# Substitutions in a minibinder against Immunity protein 50

The starting design was a 63-residue minibinder, modelled with three of its strands against Immunity protein 50 from Myroides odoratus.

Target sequence: MMNILDIVDNSTFLNKIYPDGLVHFSLGNFVLTQDRITMVLHEETEPAIRVEKWSEWGKDYNIVAIELLGTVIHKATINNWQNNKESVSFEQDIFVQDDQLNIQFKGVDWHIEFALSTLVFQRCSTYLKS

Starting binder: MTLEERITEFLQKKYPDAEINFFKQEPDGRTAIFYVFKGNEVLEVRVTVDEKGNYKLEDYPPK

Computed backbone of the complex, before any changes:
């Protein structure tokens, strides 16, 4: 089973700070246009490397919000997204087929699927969740 | 030389023992964001090249 970082382009920074991939994240907002999707993942794991501008894990931040841009959209299915409660407990299925990146996330009462040509790391931000 | 190549060379001289990685170029055509990996730490640096070819390093992480 592939980790989502395995299919992300321009991800050198992410692979350095999360060498084991993204394993403990919730799904943030999605923004769809006709041919693009922006998705934000909220990783709840301490980075493996200290990022100077983020200061101290656990004190100054405990969430790394990772923005990814997906283009071209070959398939997008969004079922009951309103039922996502920012849980880190959901099923993931990440695979490459016919040169398309396939991303499937399933919770108890919600399901999203995307088939994309590329998925590119855009930026990180941090915050402290109480 | 591209902006990326110019700034990479500058950063390699400034941080000789670091791994220098280009991240992206800003729309102004003269500024780029790089990651500098030194030991168990990473710096995000914003580098601008002025009209005379001088380099300005900014956006150092705060404490």
């Amino acid at each position: 089973m592939m980790n989502i970082l395995d299919i992300v382009d321009n991800s050198t920074f992410l692979n350095k700070i999360y060498p084991d991939g993204l394993v403990h994240f919730s799904l943030g907002n999605f923004v769809l246009t006709q041919d693009r999707i922006t998705m934000v993942l909220h990783e709840e794991t301490e980075p493996a490397i200290r990022v100077e501008k983020w200061s101290e894990w656990g004190k100054d931040y405990n969430i790394v919000a990772i923005e990814l841009l997906g283009t071209v959209i070959h398939k997008a299915t969004i079922n009951n997204w309103q039922n996502n409660k920012e849980s880190v407990s959901f099923e993931q299925d990440i695979f490459v087929q016919d040169d398309q990146l396939n991303i499937q996330f399933k919770g108890v009462d919600w399901h999203i699927e995307f088939a994309l040509s590329t998925l590119v790391f855009q930026r990180c931000s941090t915050y402290l969740k109480s | 030389m591209t902006l990326e190549e110019r700034i990479t060379e500058f950063l390699q001289k400034k941080y000789p023992d670091a791994e220098i990685n280009f991240f992206k170029q800003e729309p102004d055509g003269r500024t780029a964001i790089f990651y500098v990996f030194k030991g168990n730490e990473v710096l995000e640096v914003r580098v601008t090249v002025d009209e005379k070819g001088n380099y300005k390093l900014e956006d150092y992480p705060p404490k």

Nothing was measured in a laboratory: all structures and effects described here were computed.

The binder's N40 and V42 formed backbone hydrogen bonds with the target's R50, and V42 also with E52. Binder residues Y35, F37 and V42 gathered around F13 on a target helix, while F23 lay against the target's N10, F121 and Q122. Salt bridges joined the binder's E19, E41 and E44 to the target's K16, R50 and K53, respectively. Each variant was made from, and compared with, the best design so far, called the parent.

## E19W and F23R

On the binder's first strand, E19W replaced the partner of target K16, and F23R replaced the ring against target N10, F121 and Q122. With both substitutions, the complex was predicted to be far less stable. The binder could not be placed reliably, so any explanation is an inference, but losing a salt bridge while putting a charge into an aromatic contact was plausibly costly.

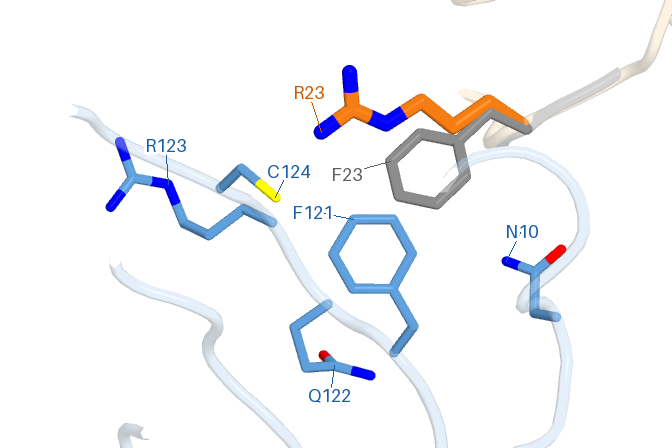
F23R laid onto the parent's pose near target N10, F121, Q122, R123 and C124, with the old side chain gray, the new one orange and target residues blue. In every panel, a dashed line is a polar contact in that particular model; only those that persist from model to model count as bonds in the text.

## Y35Q and E44R

Y35Q changed a second-strand residue resting on target F13, and E44R changed the third-strand partner of target K53. The predicted outcome was a large loss of binding. No dependable pose emerged. Removing the ring and facing a lysine with a positive charge could each have contributed.

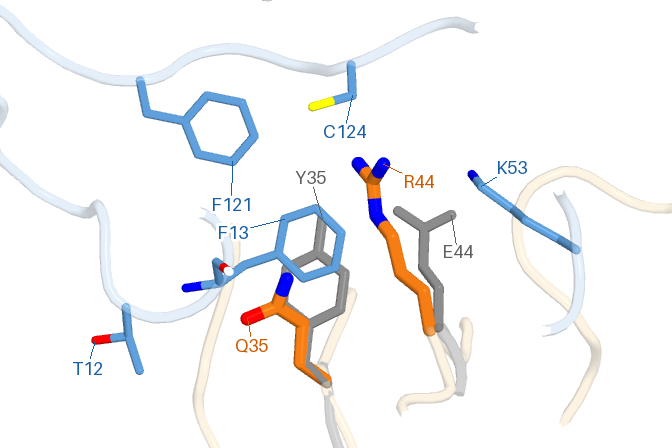
E44R and Y35Q laid onto the parent's pose, with target T12, F13, K53, F121 and C124.

## N40D and P61K

These substitutions fell in binder loops, where N40 bonded to the backbone of target R50 and P61 grazed target K53. For this variant, the predicted affinity declined. Its placement was uncertain, and the effects of the two new charges could not be separated.

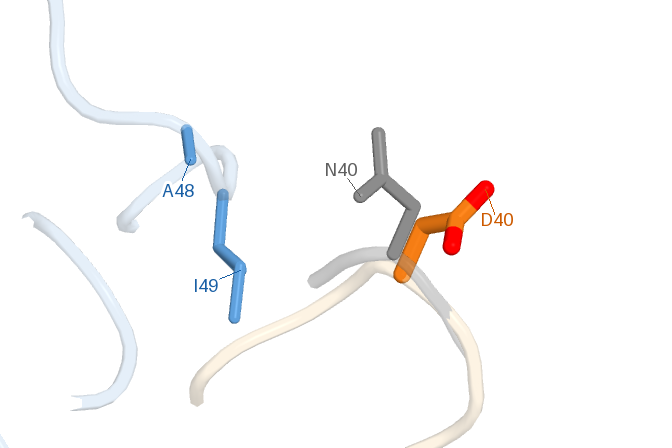
N40D superimposed on the parent's pose beside target A48 and I49.

## N21R and N40D

N21R altered a first-strand residue that brushed target T12, while N40D again altered the backbone partner of target R50. In this variant, the modelled interaction was greatly weakened. There was no trustworthy pose to explain why, although the recurrence of N40D cast suspicion on the aspartate.

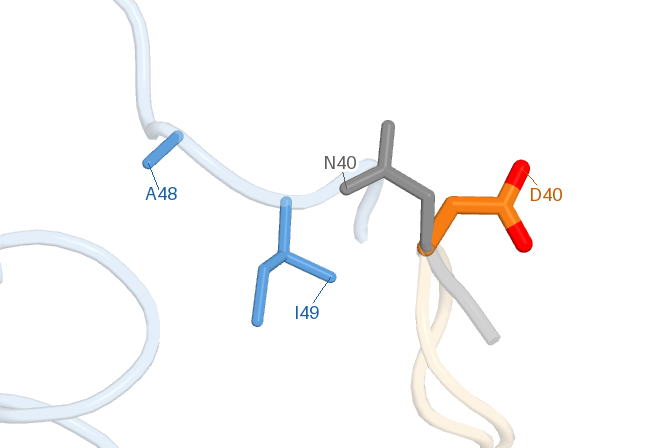
N40D from this pair, laid onto the parent's pose near target A48 and I49.

## K63N

K63N replaced the binder's terminal lysine, which had only glancing contact with target S55. The prediction was that it strengthened binding, and the variant became the parent. N63 lay lightly against target S125 and T126, and the binder's Y60 now rested on target K53. The benefit may have come from a resettling of the tail more than from the asparagine's own contacts.

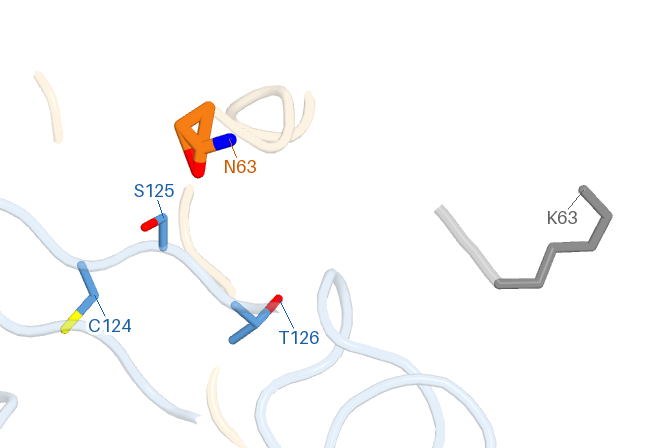
K63N, with the old binder laid onto the new pose, near target C124, S125 and T126.

## N40D and E44P

N40D, at the backbone link to target R50, was combined with E44P, at the salt bridge to target K53. With these changes, the complex was expected to be much less stable. No reliable arrangement was found. Proline lacks both the charge and the backbone NH of glutamate, so it may have disturbed the third strand, adding to any cost of D40.

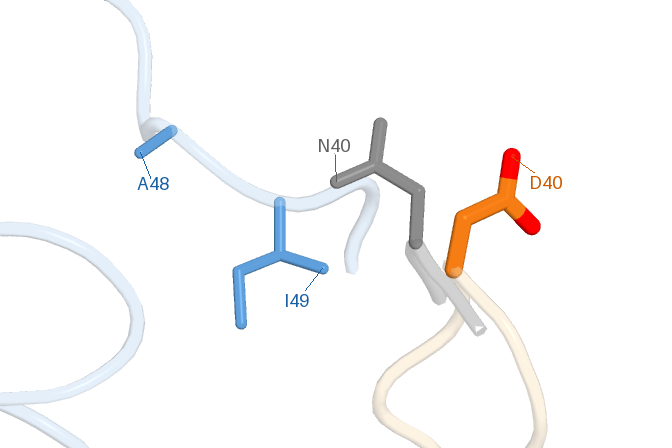
N40D overlaid on the parent's pose, with target A48 and I49.

## Y35F and P61L

Y35F removed the hydroxyl from the ring on target F13, and P61L replaced a tail residue whose backbone hydrogen-bonded to target K53. The computed outcome was no real change in binding, and the parent was retained. F35 still lay on the target's F13, whereas L61 only skimmed its K53. The hydroxyl appeared dispensable, though opposing effects could have cancelled.

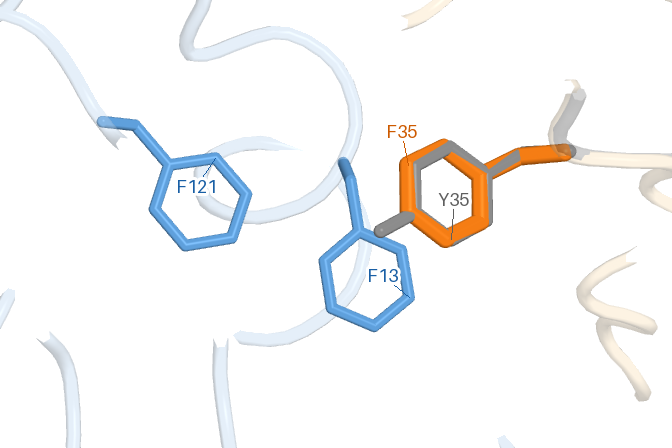
Y35F beside target F13 and F121.

## K24S and N63L

K24S shortened a first-strand lysine that hydrogen-bonded to the backbone of target Q122, near the positive R123. N63L changed the terminal residue that brushed target S125 and T126. The predicted affinity declined. Neither new residue kept a steady contact, and binder Y60 no longer packed against target K53. Serine was probably too short to make the lysine's hydrogen bond, but the altered tail may also have mattered.

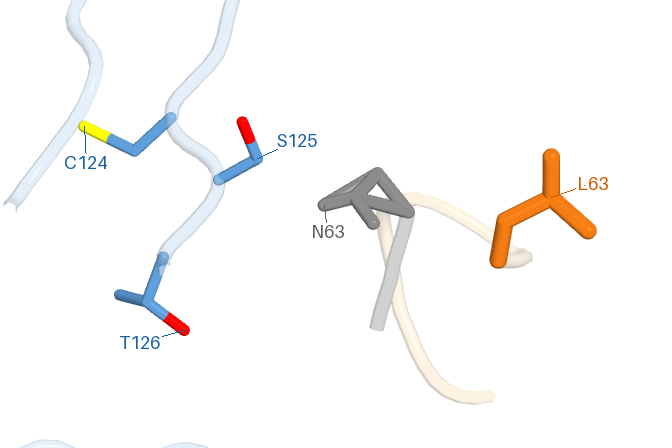
N63L near target C124, S125 and T126.

## E19D and F23W

E19D shortened the acid paired with target K16, and F23W enlarged the ring against target N10 and F121. In this variant, the predicted interaction was severely weakened. The binder had no well-defined position. Both substitutions preserved chemical class, which suggested that reach or shape mattered at one or both sites.

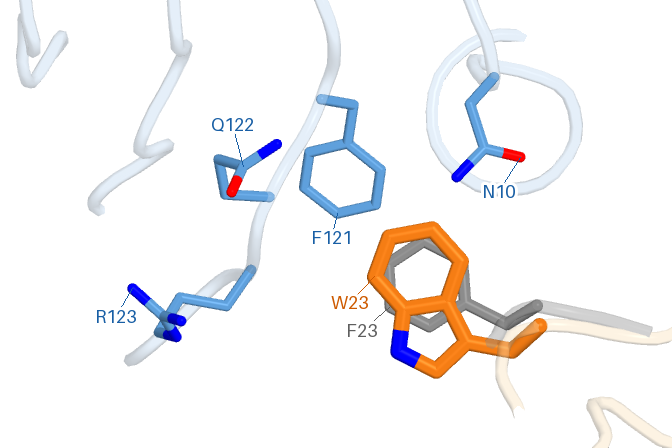
F23W with target N10, F121, Q122 and R123.

## N40G

N40G removed the side chain from the loop residue bonded to the backbone of target R50. It was predicted to weaken binding. G40 kept that bond, so the contacts did not explain the loss. Asparagine may have supported the loop's shape in a way that flexible glycine, and perhaps charged aspartate, could not.

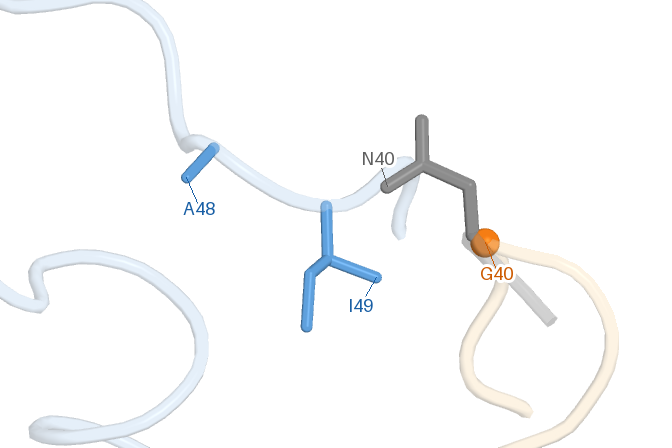
N40G next to target A48 and I49.

## N21G and L43E

N21G removed a side chain that grazed target T12, and L43E replaced a third-strand leucine lying on target E52. Once the binder acquired both, the modelled complex was less stable. E43 still touched the target's E52, now placing acid beside acid, and G21 had no steady contact. Binder K38 gained a salt bridge to target E52, but K24 lost its bond to target Q122 and Y60 its packing on target K53. Charge repulsion and a strand loosened by glycine were both plausible causes.

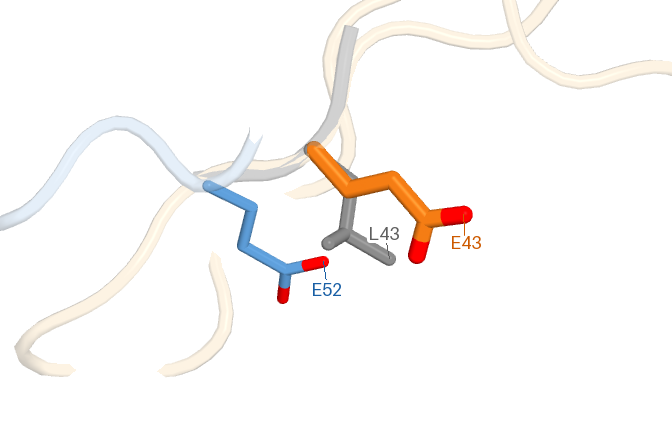
L43E beside target E52.

## F37M

F37M replaced a second-strand ring that lay against target F13 and K16. The predicted outcome was a large loss of binding, attributable to this substitution alone. The pose was unresolved, but methionine is also hydrophobic, so the site probably depended on the broad, rigid surface of phenylalanine.

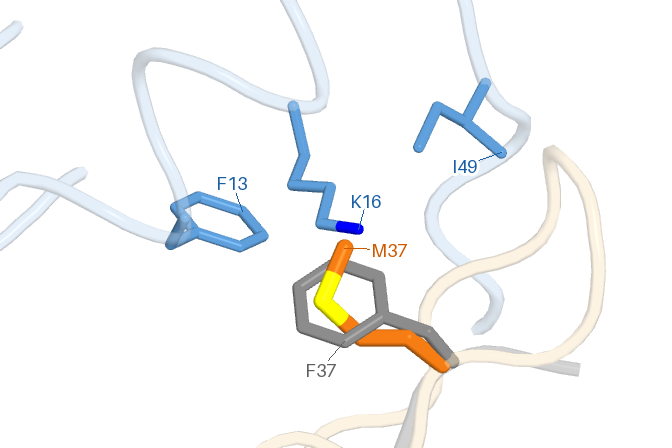
F37M laid onto the parent's pose among target F13, K16 and I49.

## K24R and Y35F

K24R changed the hydrogen-bond donor to the backbone of target Q122, and Y35F changed the ring on target F13. For this variant, the predicted affinity improved, and both substitutions were carried forward. R24 and F35 kept their predecessors' contacts, including the proximity of like charge at target R123, so the reason was not evident. The earlier neutral pair containing Y35F hinted at a role for arginine, a longer and more versatile donor, but no variant isolated it.

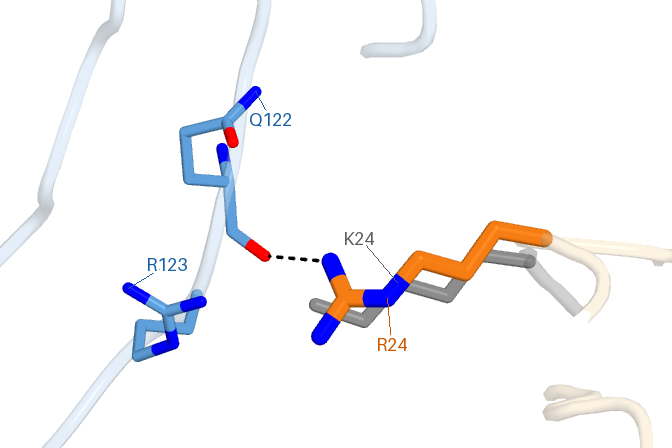
K24R with target Q122 and R123.

## F35A and F37V

F35A and F37V shrank both second-strand rings on target F13, of which F37 also touched target K16 and I49. The modelled interaction was greatly weakened. No credible pose remained, presumably because the small side chains could not cover this hydrophobic patch.

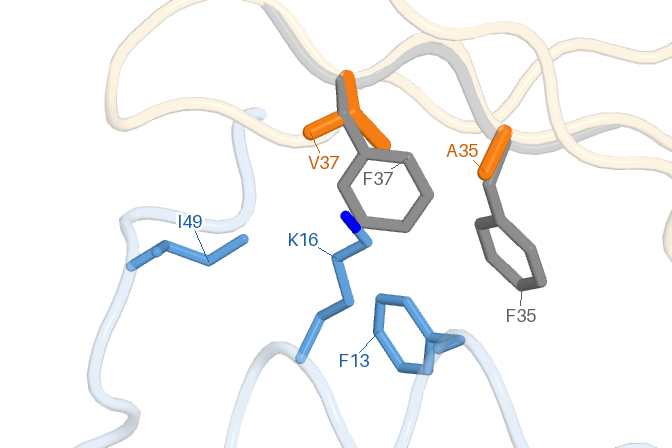
F37V and F35A laid onto the parent's pose, with target F13, K16 and I49.

## F35A

F35A alone removed one ring from target F13 and left binder F37 in place. The prediction was that it weakened binding sharply. A35 made no steady contact, and the binder sat differently. The ring at position 35 thus seemed to help fix the binder's orientation.

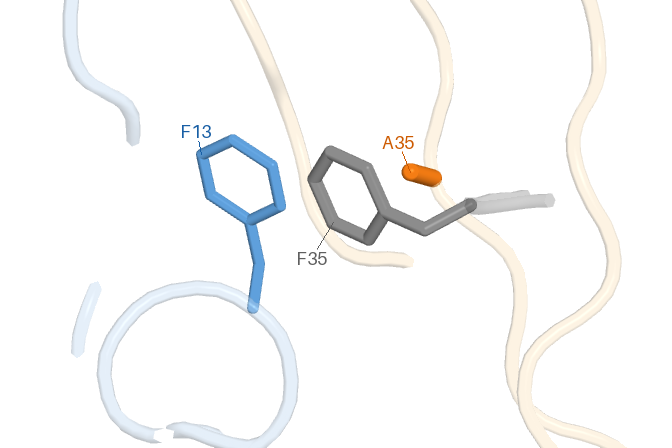
F35A beside target F13.

## L43I and Y60W

L43I altered the strand residue on target E52, and Y60W enlarged a tail residue that, in this parent, only grazed target K53. With both, the complex was predicted to be more stable, and this variant became the parent. I43 stayed on target E52, W60 lay against target R123, and the backbone of P61 gained a hydrogen bond to target K53. Binder E41 and E44 lost their packing on target E52 and K53, respectively. Tryptophan often pairs well with arginine, and branched isoleucine favors strands, so either could have helped.

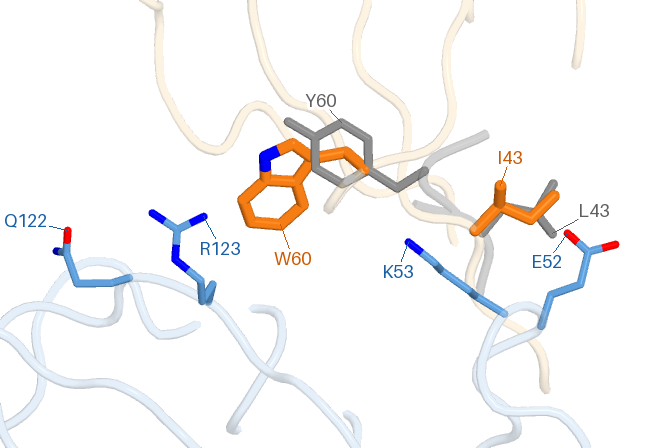
Y60W and L43I with target E52, K53, Q122 and R123.

## N40D and P61L

N40D replaced a residue that now rested on target I49 as well as bonding to R50, and P61L replaced the proline bonded to target K53. The computed outcome was a large loss of binding. Both backbone bonds survived, but D40 lost the packing on target I49, and W60 lost that on target R123. A carboxylate may have been unwelcome beside a nonpolar side chain, and the tail may have loosened without proline.

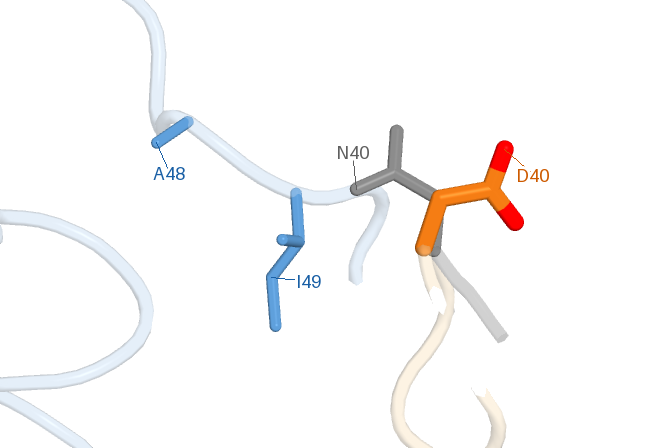
N40D near target A48 and I49.

## E41L and E44P

On the third strand, E41L removed the acid paired with target R50, and E44P replaced a residue now only brushing target F13, V51, K53 and W54. The predicted affinity declined. L41 lay against target R50 and E52, and P44 against target V51. This packing apparently did not offset the lost salt bridge, the strain of proline in a strand, or both.

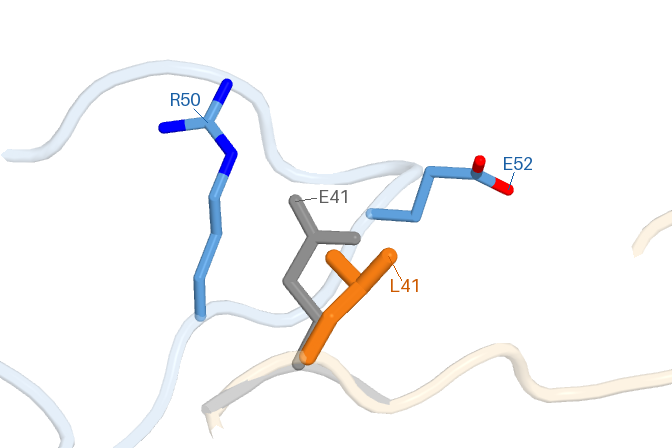
E41L with target R50 and E52.

## F35M and E44M

F35M replaced a ring on target F13, and E44M replaced the acid in light contact with target F13, V51, K53 and W54. In this variant, the predicted interaction was greatly weakened. The binder shifted: M35 still touched target F13, but M44 lay against target F121 and Q122, bonding to the latter's backbone. As at position 37, methionine may have been a poor substitute for a ring, although its effect was not isolated here.

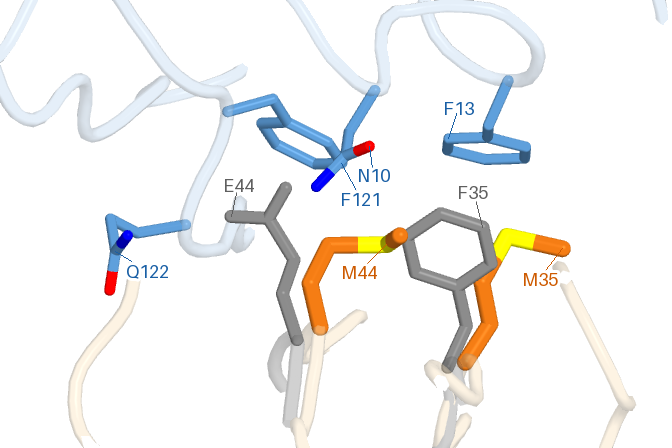
E44M and F35M, with the old binder laid onto the new pose, near target N10, F13, F121 and Q122.

## The resulting design and the target's preferences

The best design carried K24R, Y35F, L43I, Y60W and K63N. It was predicted to bind far better than the start, with a confidently modelled interface.

Final binder: MTLEERITEFLQKKYPDAEINFFRQEPDGRTAIFFVFKGNEVIEVRVTVDEKGNYKLEDWPPN

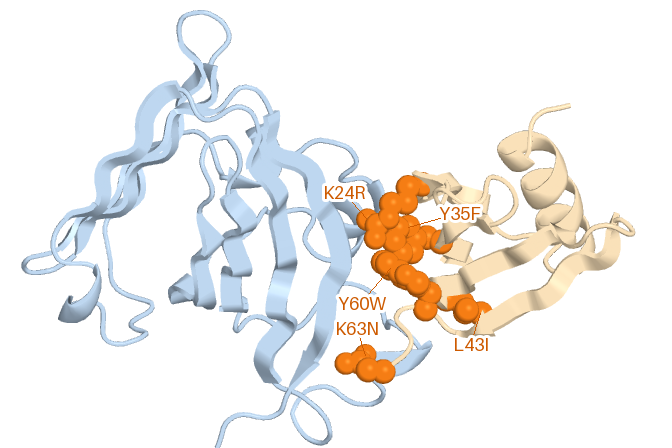
The final complex, with the target pale blue, the binder pale orange and side chains that differ from the start as orange spheres.

The predictions favored aromatic rings at binder positions 35 and 37, which joined V42 around target F13. Single substitutions gave the clearest evidence here, as alanine at 35 and methionine at 37 each caused a large predicted loss. Beside this cluster, binder N40 and V42 paired with the target's backbone at R50 and E52, and every variant that gave up N40 fared worse.

The other preferences rested mostly on paired substitutions and were less certain. The favored binder kept F23 against target N10, F121 and Q122, glutamates at 19 and 41 for target K16 and R50, and a long hydrogen-bond donor at 24 for target Q122. It had a nonpolar residue at 43 beside target E52, and a tail with tryptophan at 60 against target R123, proline at 61 and asparagine at 63. The predictions argued against shrinking the central rings, placing aspartate or glycine at 40, introducing glycine or proline into the contacting strands, and facing target E52 or K53 with a new like charge.